# Substitutions in an antibody Fv modelled against YgiN

The surface this antibody Fv covered on the quinol monooxygenase YgiN, from Hyphomicrobiales, was mostly helical, with charged side chains scattered among alanines and larger nonpolar residues. Neighbouring strands and loops completed the site. All structures and changes in binding described here were predicted by computation, and none was confirmed by measurement.

Target sequence: MIIVAGEFRIPEDKRDAFLPAAQKVMAATRQETGCLLYTFAFDLEVAGLVRVFEKWESREALAAHFKTAHMAEWRQALSAIVVSGRSVKAYAADDGEPV

Starting Fv: VH: EVQLVESGGGLVQPGGSLRLSCAASGFTLNIKFINWVRQAPGKGLEWVGEIMKLKTTITTHYAESVKGRFTISRDDSKNSLYLQMNSLKTEDTAVYYCARLDLLLKIPPAPLDVESPWGQGTTVTVSS VL: DIVMTQTPLSLSVTPGQPASISCKSSQSLVFFIFGTALNWVLQKPGQSPQRLIYEVSKRDSGVPDRFSGSGSGTDFTLKISRVEAEDVGVYYCMQTLYKNTFGQGTKLEIK

In silico complex, binder last:
Amino acid sequence: MIIVAGEFRIPEDKRDAFLPAAQKVMAATRQETGCLLYTFAFDLEVAGLVRVFEKWESREALAAHFKTAHMAEWRQALSAIVVSGRSVKAYAADDGEPV
Amino acid sequence: EVQLVESGGGLVQPGGSLRLSCAASGFTLNIKFINWVRQAPGKGLEWVGEIMKLKTTITTHYAESVKGRFTISRDDSKNSLYLQMNSLKTEDTAVYYCARLDLLLKIPPAPLDVESPWGQGTTVTVSS
Amino acid sequence: DIVMTQTPLSLSVTPGQPASISCKSSQSLVFFIFGTALNWVLQKPGQSPQRLIYEVSKRDSGVPDRFSGSGSGTDFTLKISRVEAEDVGVYYCMQTLYKNTFGQGTKLEIK
Repeated sequence: MIIVAGEFRIPEDKRDAFLPAAQKVMAATRQETGCLLYTFAFDLEVAGLVRVFEKWESREALAAHFKTAHMAEWRQALSAIVVSGRSVKAYAADDGEPV
Repeated sequence: EVQLVESGGGLVQPGGSLRLSCAASGFTLNIKFINWVRQAPGKGLEWVGEIMKLKTTITTHYAESVKGRFTISRDDSKNSLYLQMNSLKTEDTAVYYCARLDLLLKIPPAPLDVESPWGQGTTVTVSS
Repeated sequence: DIVMTQTPLSLSVTPGQPASISCKSSQSLVFFIFGTALNWVLQKPGQSPQRLIYEVSKRDSGVPDRFSGSGSGTDFTLKISRVEAEDVGVYYCMQTLYKNTFGQGTKLEIK
């Protein structure tokens, strides 16, 4: 299993453009083979900070994800928004345990 | 040793059809992106399309110049893929290669096979 | 489509001298956590293409260390520190981010 986690920032005046683009890519990505979880969330304390958390069955599922048309559209939308402070990593993970 | 071998090239008239084959050995096609690339006489390399299968989902992408006329398929039992070319035009005249052009090598777990094999090519000539 | 533009299209080099090939993409090839989807491919006379460099700067097995790749974002360079006769052929940059595309090619000759 692959976990993708991290963060990026958007300018506050770009929030109205960001939300529909983000909702569109999340909806499309959740339909992909091997996508277990795909989420962007605003941070509770830092304005414009977006938290990223994704789960993928395999590295190959994640590789296929990057070749989708909706990911190409998403890359263009992010370019227009001019995101900053991007720090996102992929981790090999087991199922974990309840805490 | 990983290998890709193309076959099925030949002479065909404009408007005709031809099916190319690409046989893989030394690795399984499984969940790998495999590409068709062509080279017209005296010209550079042009990407034609790609295919990948993840579980039961097949994903294909095509260059705009061939979309609607060419179809990539695969037969896992023969570890092979095919390029069905229909409505052929003289500008489709080329050497056709199959190749693994690998992507995303930094994704954990430990790196998979990074080899990028190309076949020797098969020649398609579209002429009256 | 992502357009790849190479310069020069032709290069004639005295043996032992350096060579440099530039490649520009119409959009960034950086994909955050997964590196940069820029590769270099060589087609020697009468042969099939073969990859030389992947992920901007990583040499394939058997590629001499006189070949080096560099760059970021949209601007990339392939350098050969000392050209040898066996280096003749056509060099292509190639992006593998989305719907793979090649540059026009740079023909390297010995003068």

Binder residues carry H: for the heavy chain or L: for the light chain, and target residues have no prefix. Numbering is sequential along each chain.

## Trial 1: H:Lys55→Asp and H:Pro111→Glu

This pair was expected to weaken the starting complex. In CDR-H2, H:Lys55 had rested against Thr33 and formed a salt bridge with Glu57, whereas aspartate only grazed Thr33. In CDR-H3, glutamate lost the proline's faint contact with Arg59, and the backbone hydrogen bond from H:Ile107 to Arg59 disappeared. Losing the charge pairing probably hurt, though neither substitution was isolated. Both were dropped.

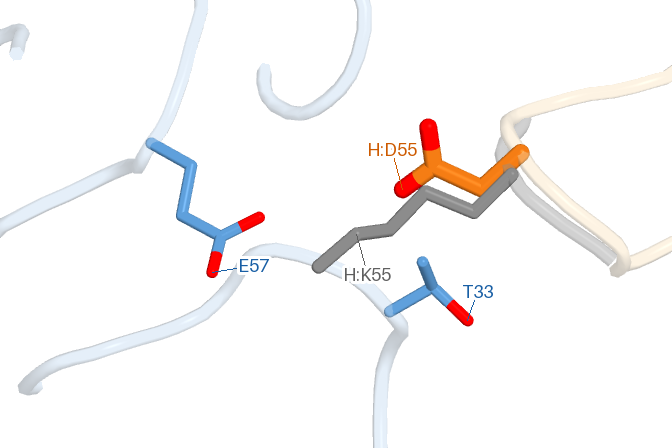
H:Lys55→Asp beside Thr33 and Glu57, with the old side chain gray, the new one orange and target residues blue. Here and below, any dashes link polar atoms that lie close in one sampled model; the discussion ignores those that don't recur across predictions.

## Trial 2: H:Lys55→Gln and H:Pro111→Leu

In a word, the prediction was worse. Glutamine kept the Thr33 packing but offered Glu57 a hydrogen bond in place of the salt bridge, and leucine found no stable partner. The pose shifted, and H:Ile107 again lost its bond to Arg59. A neutral amide may be a poorer match for Glu57, but both trials also removed a proline that could shape CDR-H3. The start remained the running best.

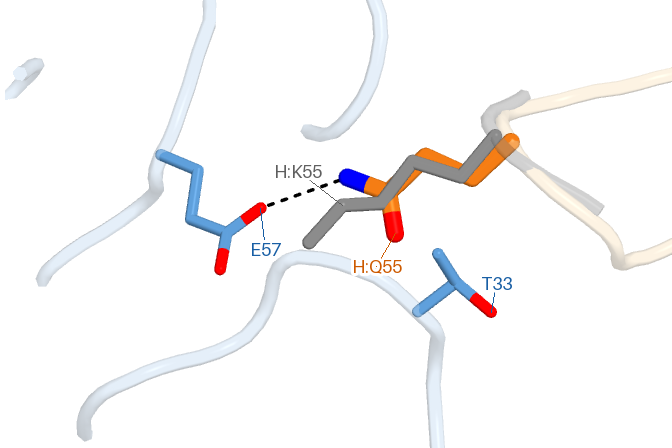
H:Lys55→Gln with target residues Thr33 and Glu57.

## Trial 3: H:Phe33→Asp

With this CDR-H1 substitution, the modelled Fv engaged the target about as well as the running best. The ring's packing against Ala64 and Lys67 vanished, but the Fv resettled, bringing H:Leu54 onto Glu60, L:Phe31 onto Ala63 and L:Phe32 onto Val4. These gains may have offset the losses. The aspartate was not kept.

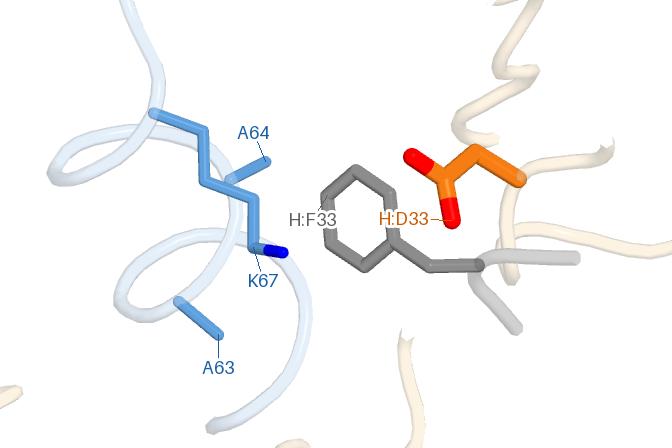
H:Phe33→Asp with Ala63, Ala64 and Lys67.

## Trial 4: L:Phe32→Glu

This substitution was expected to strengthen the complex, and it became the running best. The CDR-L1 phenylalanine had leaned on Arg86, while glutamate lay against Phe66. In CDR-H3, H:Ile107 took over Ala90 from H:Pro108 and let go of Leu62. An acid plausibly suited the neighbourhood of an arginine, although the packing changes alone did not explain the gain.

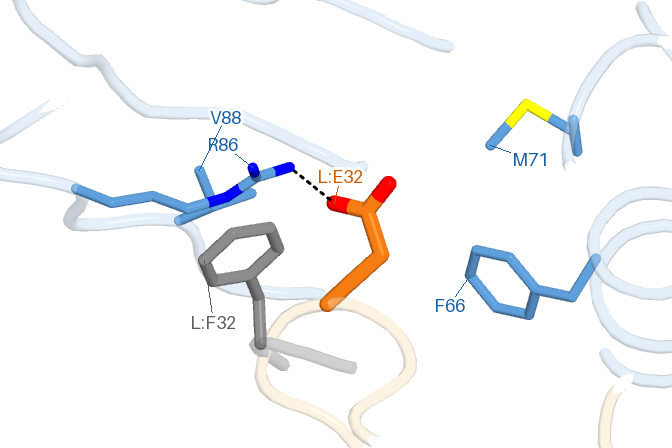
L:Phe32→Glu among Phe66, Met71, Arg86 and Val88.

## Trial 5: L:Tyr98→Arg

The computed verdict was far worse, and tyrosine stayed. This CDR-L3 ring had spread across Lys67, Thr68, Ala69 and Ala72. Arginine held only Ala72 and brought its positive charge close to Arg75, so lost packing was probably compounded by repulsion.

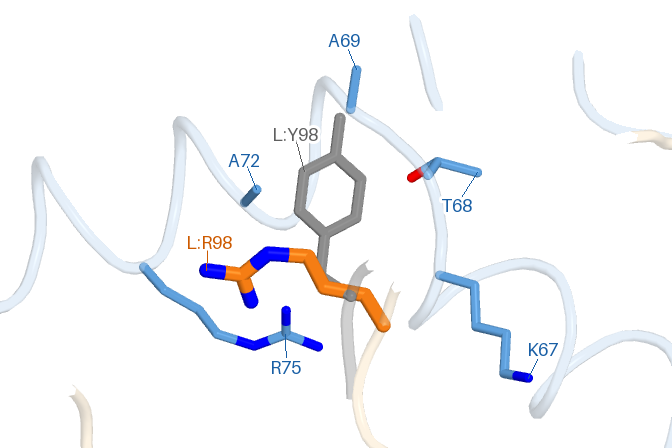
L:Tyr98→Arg with Lys67, Thr68, Ala69, Ala72 and Arg75.

## Trial 6: H:Ile31→Lys and H:Ile107→Tyr

With these in place, predicted binding fell below the running best, and neither was kept. In CDR-H1, lysine lay against Glu60 as isoleucine had, without forming a salt bridge. H:Ile107 had fitted among Ile2, Arg59 and Ala90, but tyrosine retained only Ala90. The larger ring may have fitted poorly, and a new salt bridge from H:Asp102 to Lys67 did not rescue the pair.

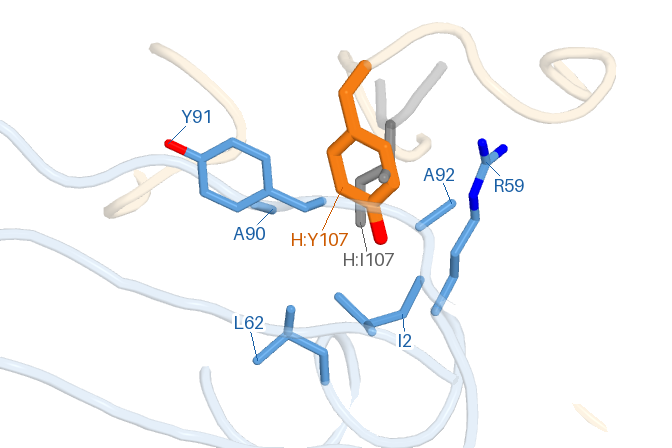
H:Ile107→Tyr with Ile2, Arg59, Leu62 and Ala90 through Ala92.

## Trial 7: L:Tyr98→His

Histidine was expected to weaken the complex and was set aside. Its smaller, more polar ring only brushed Lys67 and Ala72, leaving Thr68 and Ala69. CDR-H3 gained some packing elsewhere, but apparently too little to replace the tyrosine's broad coverage.

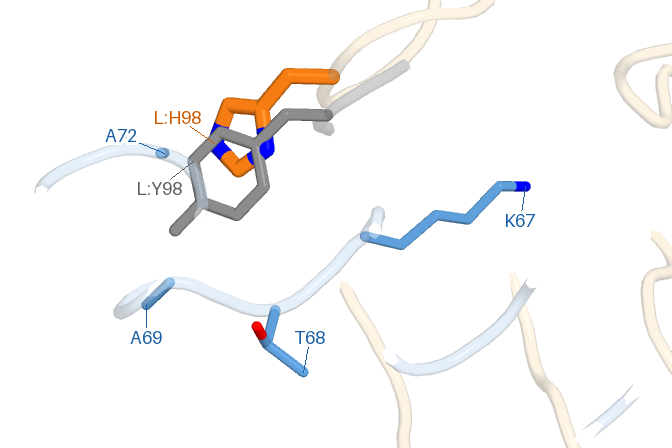
L:Tyr98→His with Lys67, Thr68, Ala69 and Ala72.

## Trial 8: H:Pro109→Gly and H:Ala110→Leu

The prediction here was better, and both substitutions entered the running best. The old CDR-H3 residues had only skimmed Ala92 and Arg59, respectively. Glycine made no lasting contact, but leucine packed against both target residues and hydrogen-bonded to Arg59 through its backbone. H:Leu112 also settled onto Arg59, whose long side chain offers nonpolar surface as well as hydrogen-bond donors. Glycine may have freed the loop to close around it, though the contributions were not separated.

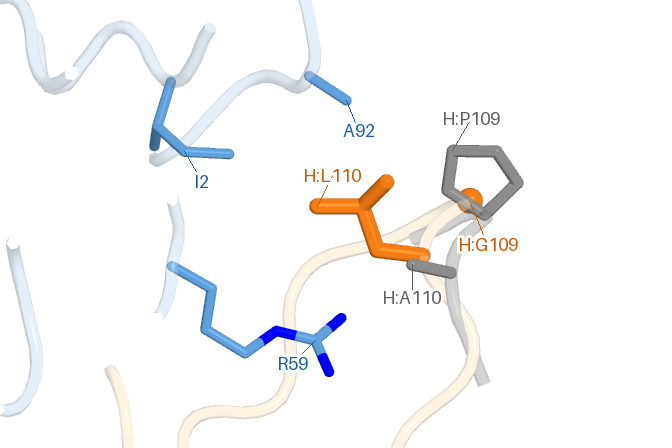
H:Ala110→Leu and H:Pro109→Gly with Ile2, Arg59 and Ala92.

## Trial 9: H:Ile31→Pro and H:Glu50→Arg

With this pair, modelled engagement was far poorer than in the running best, and both were discarded. Proline preserved the Glu60 contact. In CDR-H2, however, arginine replaced a salt bridge to Lys67 with a like charge beside it. That reversal was the likelier cause, accompanied by lost packing at Arg59, Ala63 and Phe66.

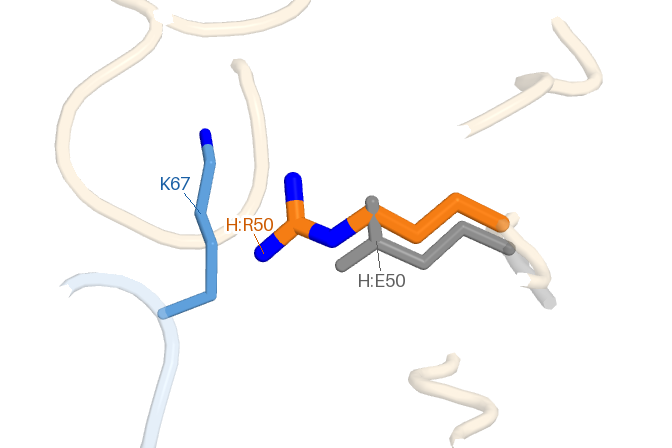
H:Glu50→Arg beside Lys67.

## Trial 10: H:Phe33→Gln and L:Thr96→Asp

These substitutions were expected to weaken the complex greatly, and neither was retained. Glutamine still reached Lys67 but gave up Ala63 and Ala64. In CDR-L3, aspartate kept the threonine's backbone hydrogen bond to Lys67. Uncovering the alanines may have mattered, yet removing this ring had been tolerated in trial 3, in an earlier design whose pose shifted. The contacts did not fully explain so large a drop.

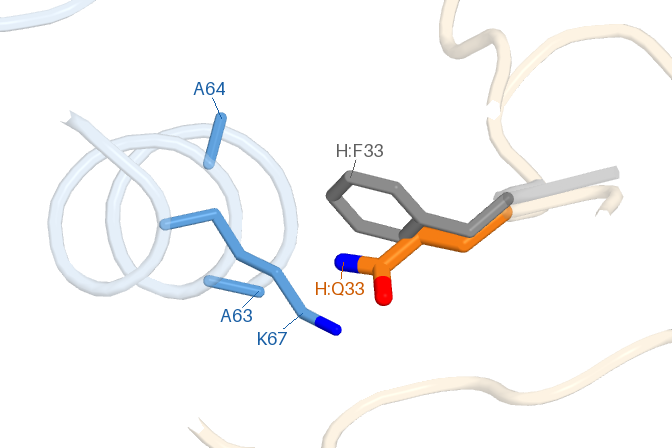
H:Phe33→Gln with Ala63, Ala64 and Lys67.

## Trial 11: L:Phe31→Leu

Neutral best summed up this prediction, and the running best stood. Leucine in CDR-L1 met Phe66 as phenylalanine had, suggesting that this contact needed no aromatic ring. L:Glu32 no longer sat near the like charge of Glu54, but that brought no evident benefit.

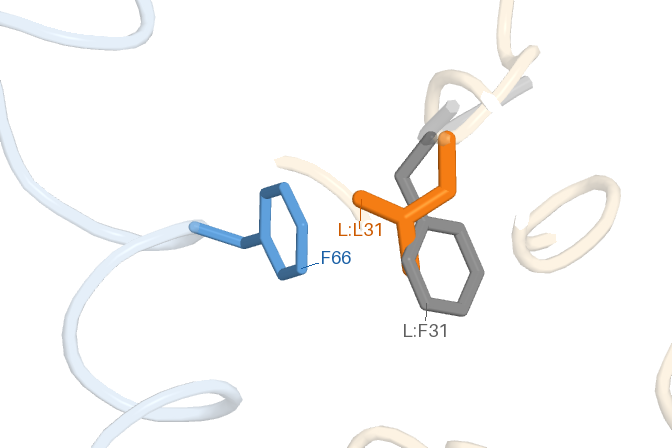
L:Phe31→Leu beside Phe66.

## Trial 12: H:Leu112→Glu and L:Tyr98→Ile

Carrying these, the Fv was predicted to engage the target less well, so both were dropped. Despite its complementary charge, glutamate made only glancing contact with Arg59, where leucine had packed. Isoleucine just reached Ala72 and abandoned the rest of the tyrosine's patch. Either loss could have accounted for the result.

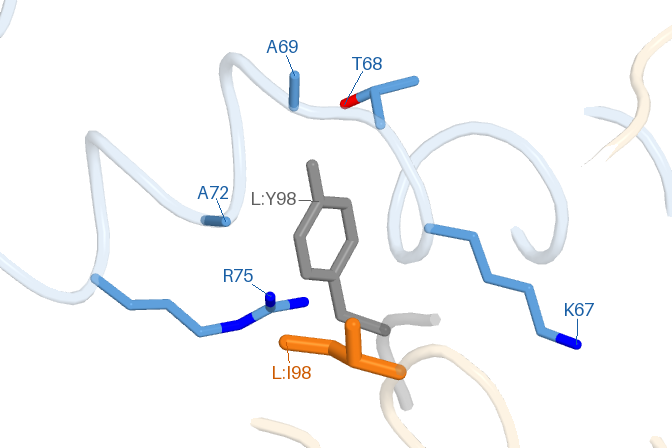
L:Tyr98→Ile with Lys67, Thr68, Ala69, Ala72 and Arg75.

## Trial 13: H:Met52→Arg and H:Pro111→Leu

A much weaker complex was expected from this pair, which was not kept. H:Met52 in CDR-H2 had covered Glu60 and Ala64, and the H:Pro111 backbone had by now acquired a hydrogen bond to Arg59. The variant could not be placed reliably on the target, so crowding by arginine or a reshaped CDR-H3 remained conjecture.

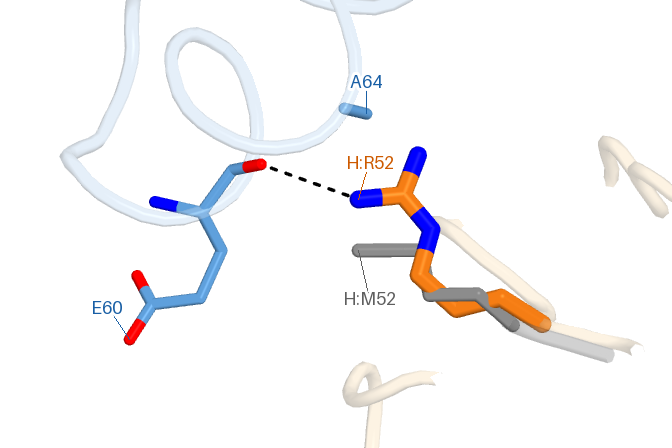
H:Met52→Arg with Glu60 and Ala64.

## Trial 14: L:Phe31→Leu and L:Phe34→Gly

In short, the computed result was better, and the pair joined the running best. Leucine maintained the Phe66 contact, while glycine surrendered packing against Leu62, Phe66 and Ala90 and merely grazed Val88. H:Ile107 gained Tyr91 and Ala92, and L:Glu32 reached Met71, leaving both Glu54 and its salt bridge with Arg86. Since leucine alone had been neutral, glycine probably made the difference, alone or with it, perhaps by giving the neighbouring loops room to settle.

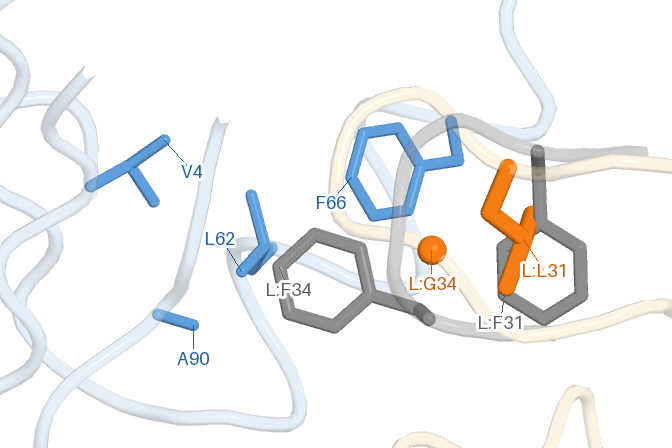
L:Phe34→Gly and L:Phe31→Leu with Val4, Leu62, Phe66 and Ala90.

## Trial 15: L:Leu31→Asn and L:Thr96→Asp

With these installed, predicted engagement roughly matched the running best, which stayed unchanged. Asparagine still lay against Phe66 and aspartate kept the backbone bond to Lys67, although some heavy-chain packing slipped. Tolerance of L:Asp96 here pointed toward H:Gln33 as the problem in trial 10, albeit in a different background.

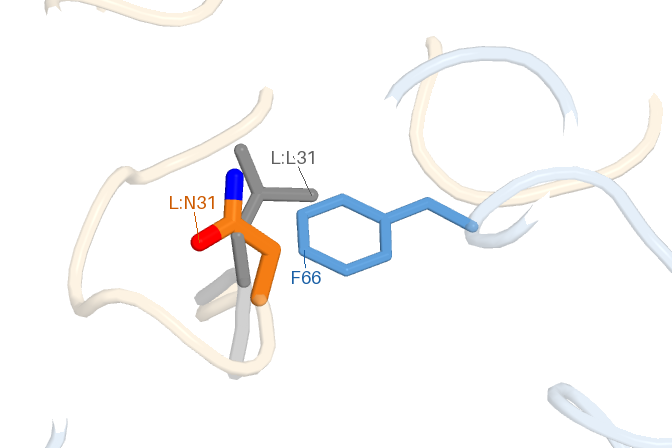
L:Leu31→Asn beside Phe66.

## Trial 16: L:Thr96→Leu and L:Tyr98→Phe

This pair was expected to leave the complex about as strong, and it was not adopted. Leucine preserved the Lys67 hydrogen bond, as suits a main-chain interaction. Phenylalanine covered the same residues as tyrosine, suggesting that the ring mattered more than its hydroxyl.

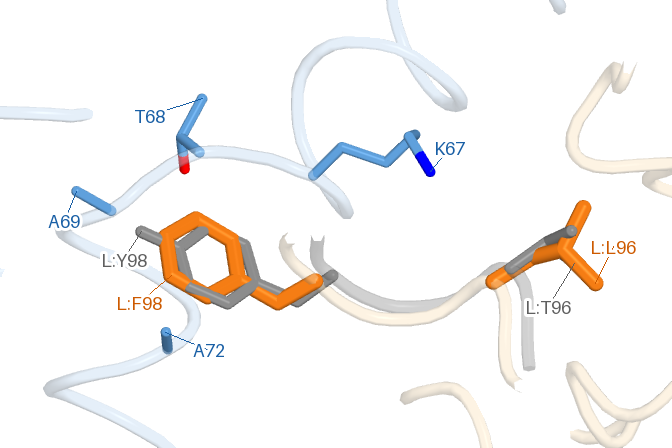
L:Tyr98→Phe and L:Thr96→Leu with Lys67, Thr68, Ala69 and Ala72.

## Trial 17: H:Leu110→Gln and H:Pro111→Trp

The prediction was essentially neutral, and neither substitution was carried forward. Glutamine traded the leucine's packing and backbone bond at Arg59 for contact with Ala92, and H:Leu105 also lost its bond to Arg59. Tryptophan kept the proline's backbone bond to that arginine. Why the losses cost so little was unclear.

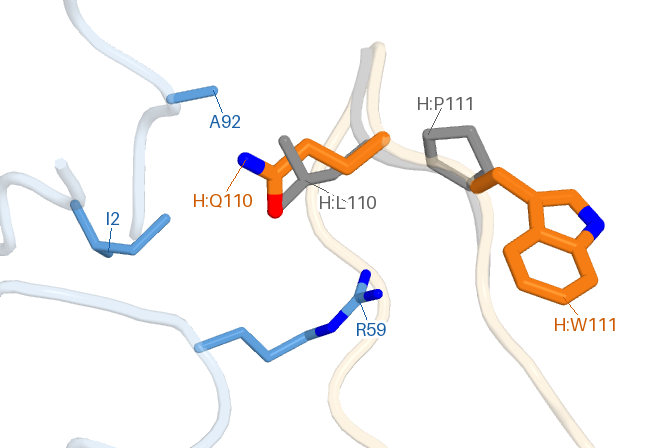
H:Leu110→Gln and H:Pro111→Trp with Ile2, Arg59 and Ala92.

## The final design and what YgiN wants from a binder

The best design came from trial 14 and combined L:Phe31→Leu, L:Phe32→Glu, L:Phe34→Gly, H:Pro109→Gly and H:Ala110→Leu. It was predicted to bind far better than the start, with a confidently modelled interface.

Final Fv: VH: EVQLVESGGGLVQPGGSLRLSCAASGFTLNIKFINWVRQAPGKGLEWVGEIMKLKTTITTHYAESVKGRFTISRDDSKNSLYLQMNSLKTEDTAVYYCARLDLLLKIPGLPLDVESPWGQGTTVTVSS VL: DIVMTQTPLSLSVTPGQPASISCKSSQSLVLEIGGTALNWVLQKPGQSPQRLIYEVSKRDSGVPDRFSGSGSGTDFTLKISRVEAEDVGVYYCMQTLYKNTFGQGTKLEIK

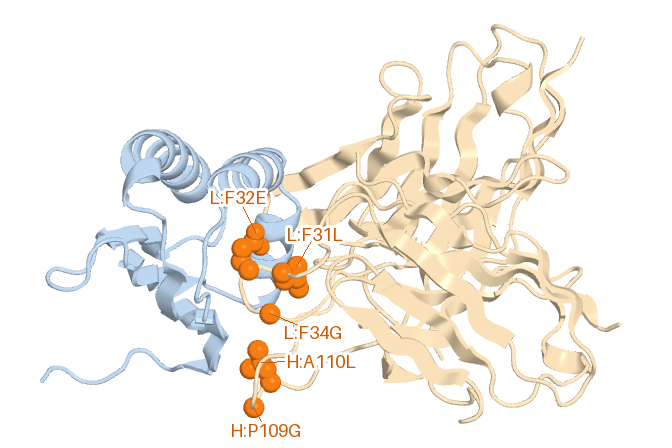
The final complex, with the target pale blue, the binder pale orange and side chains that differ from the start as orange spheres.

The predictions favored complementary charges at specific places: H:Glu50 against Lys67, H:Lys55 against Glu57, and L:Glu32, which finally paired with Arg75. Arg59 was instead served by CDR-H3 backbone hydrogen bonds and aliphatic packing from H:Leu105, H:Ile107, H:Leu110 and H:Leu112, although H:Leu110 was replaceable.

They also favored tyrosine or phenylalanine at L:98, and retained nonpolar cover from H:Phe33 and H:Met52 over the helical alanines. CDR-L1 did better with less bulk, notably glycine at L:34 alongside L:Leu31, while L:31 and L:96 tolerated both polar and nonpolar side chains.

The clearest thing to avoid was replacing the ring at L:98, especially with a positive charge near Arg75. With the caution due to paired substitutions, the predictions also argued against a positive charge facing Lys67, losing the lysine beside Glu57, arginine at H:52, glutamine at H:33, tyrosine at H:107 and glutamate at H:112.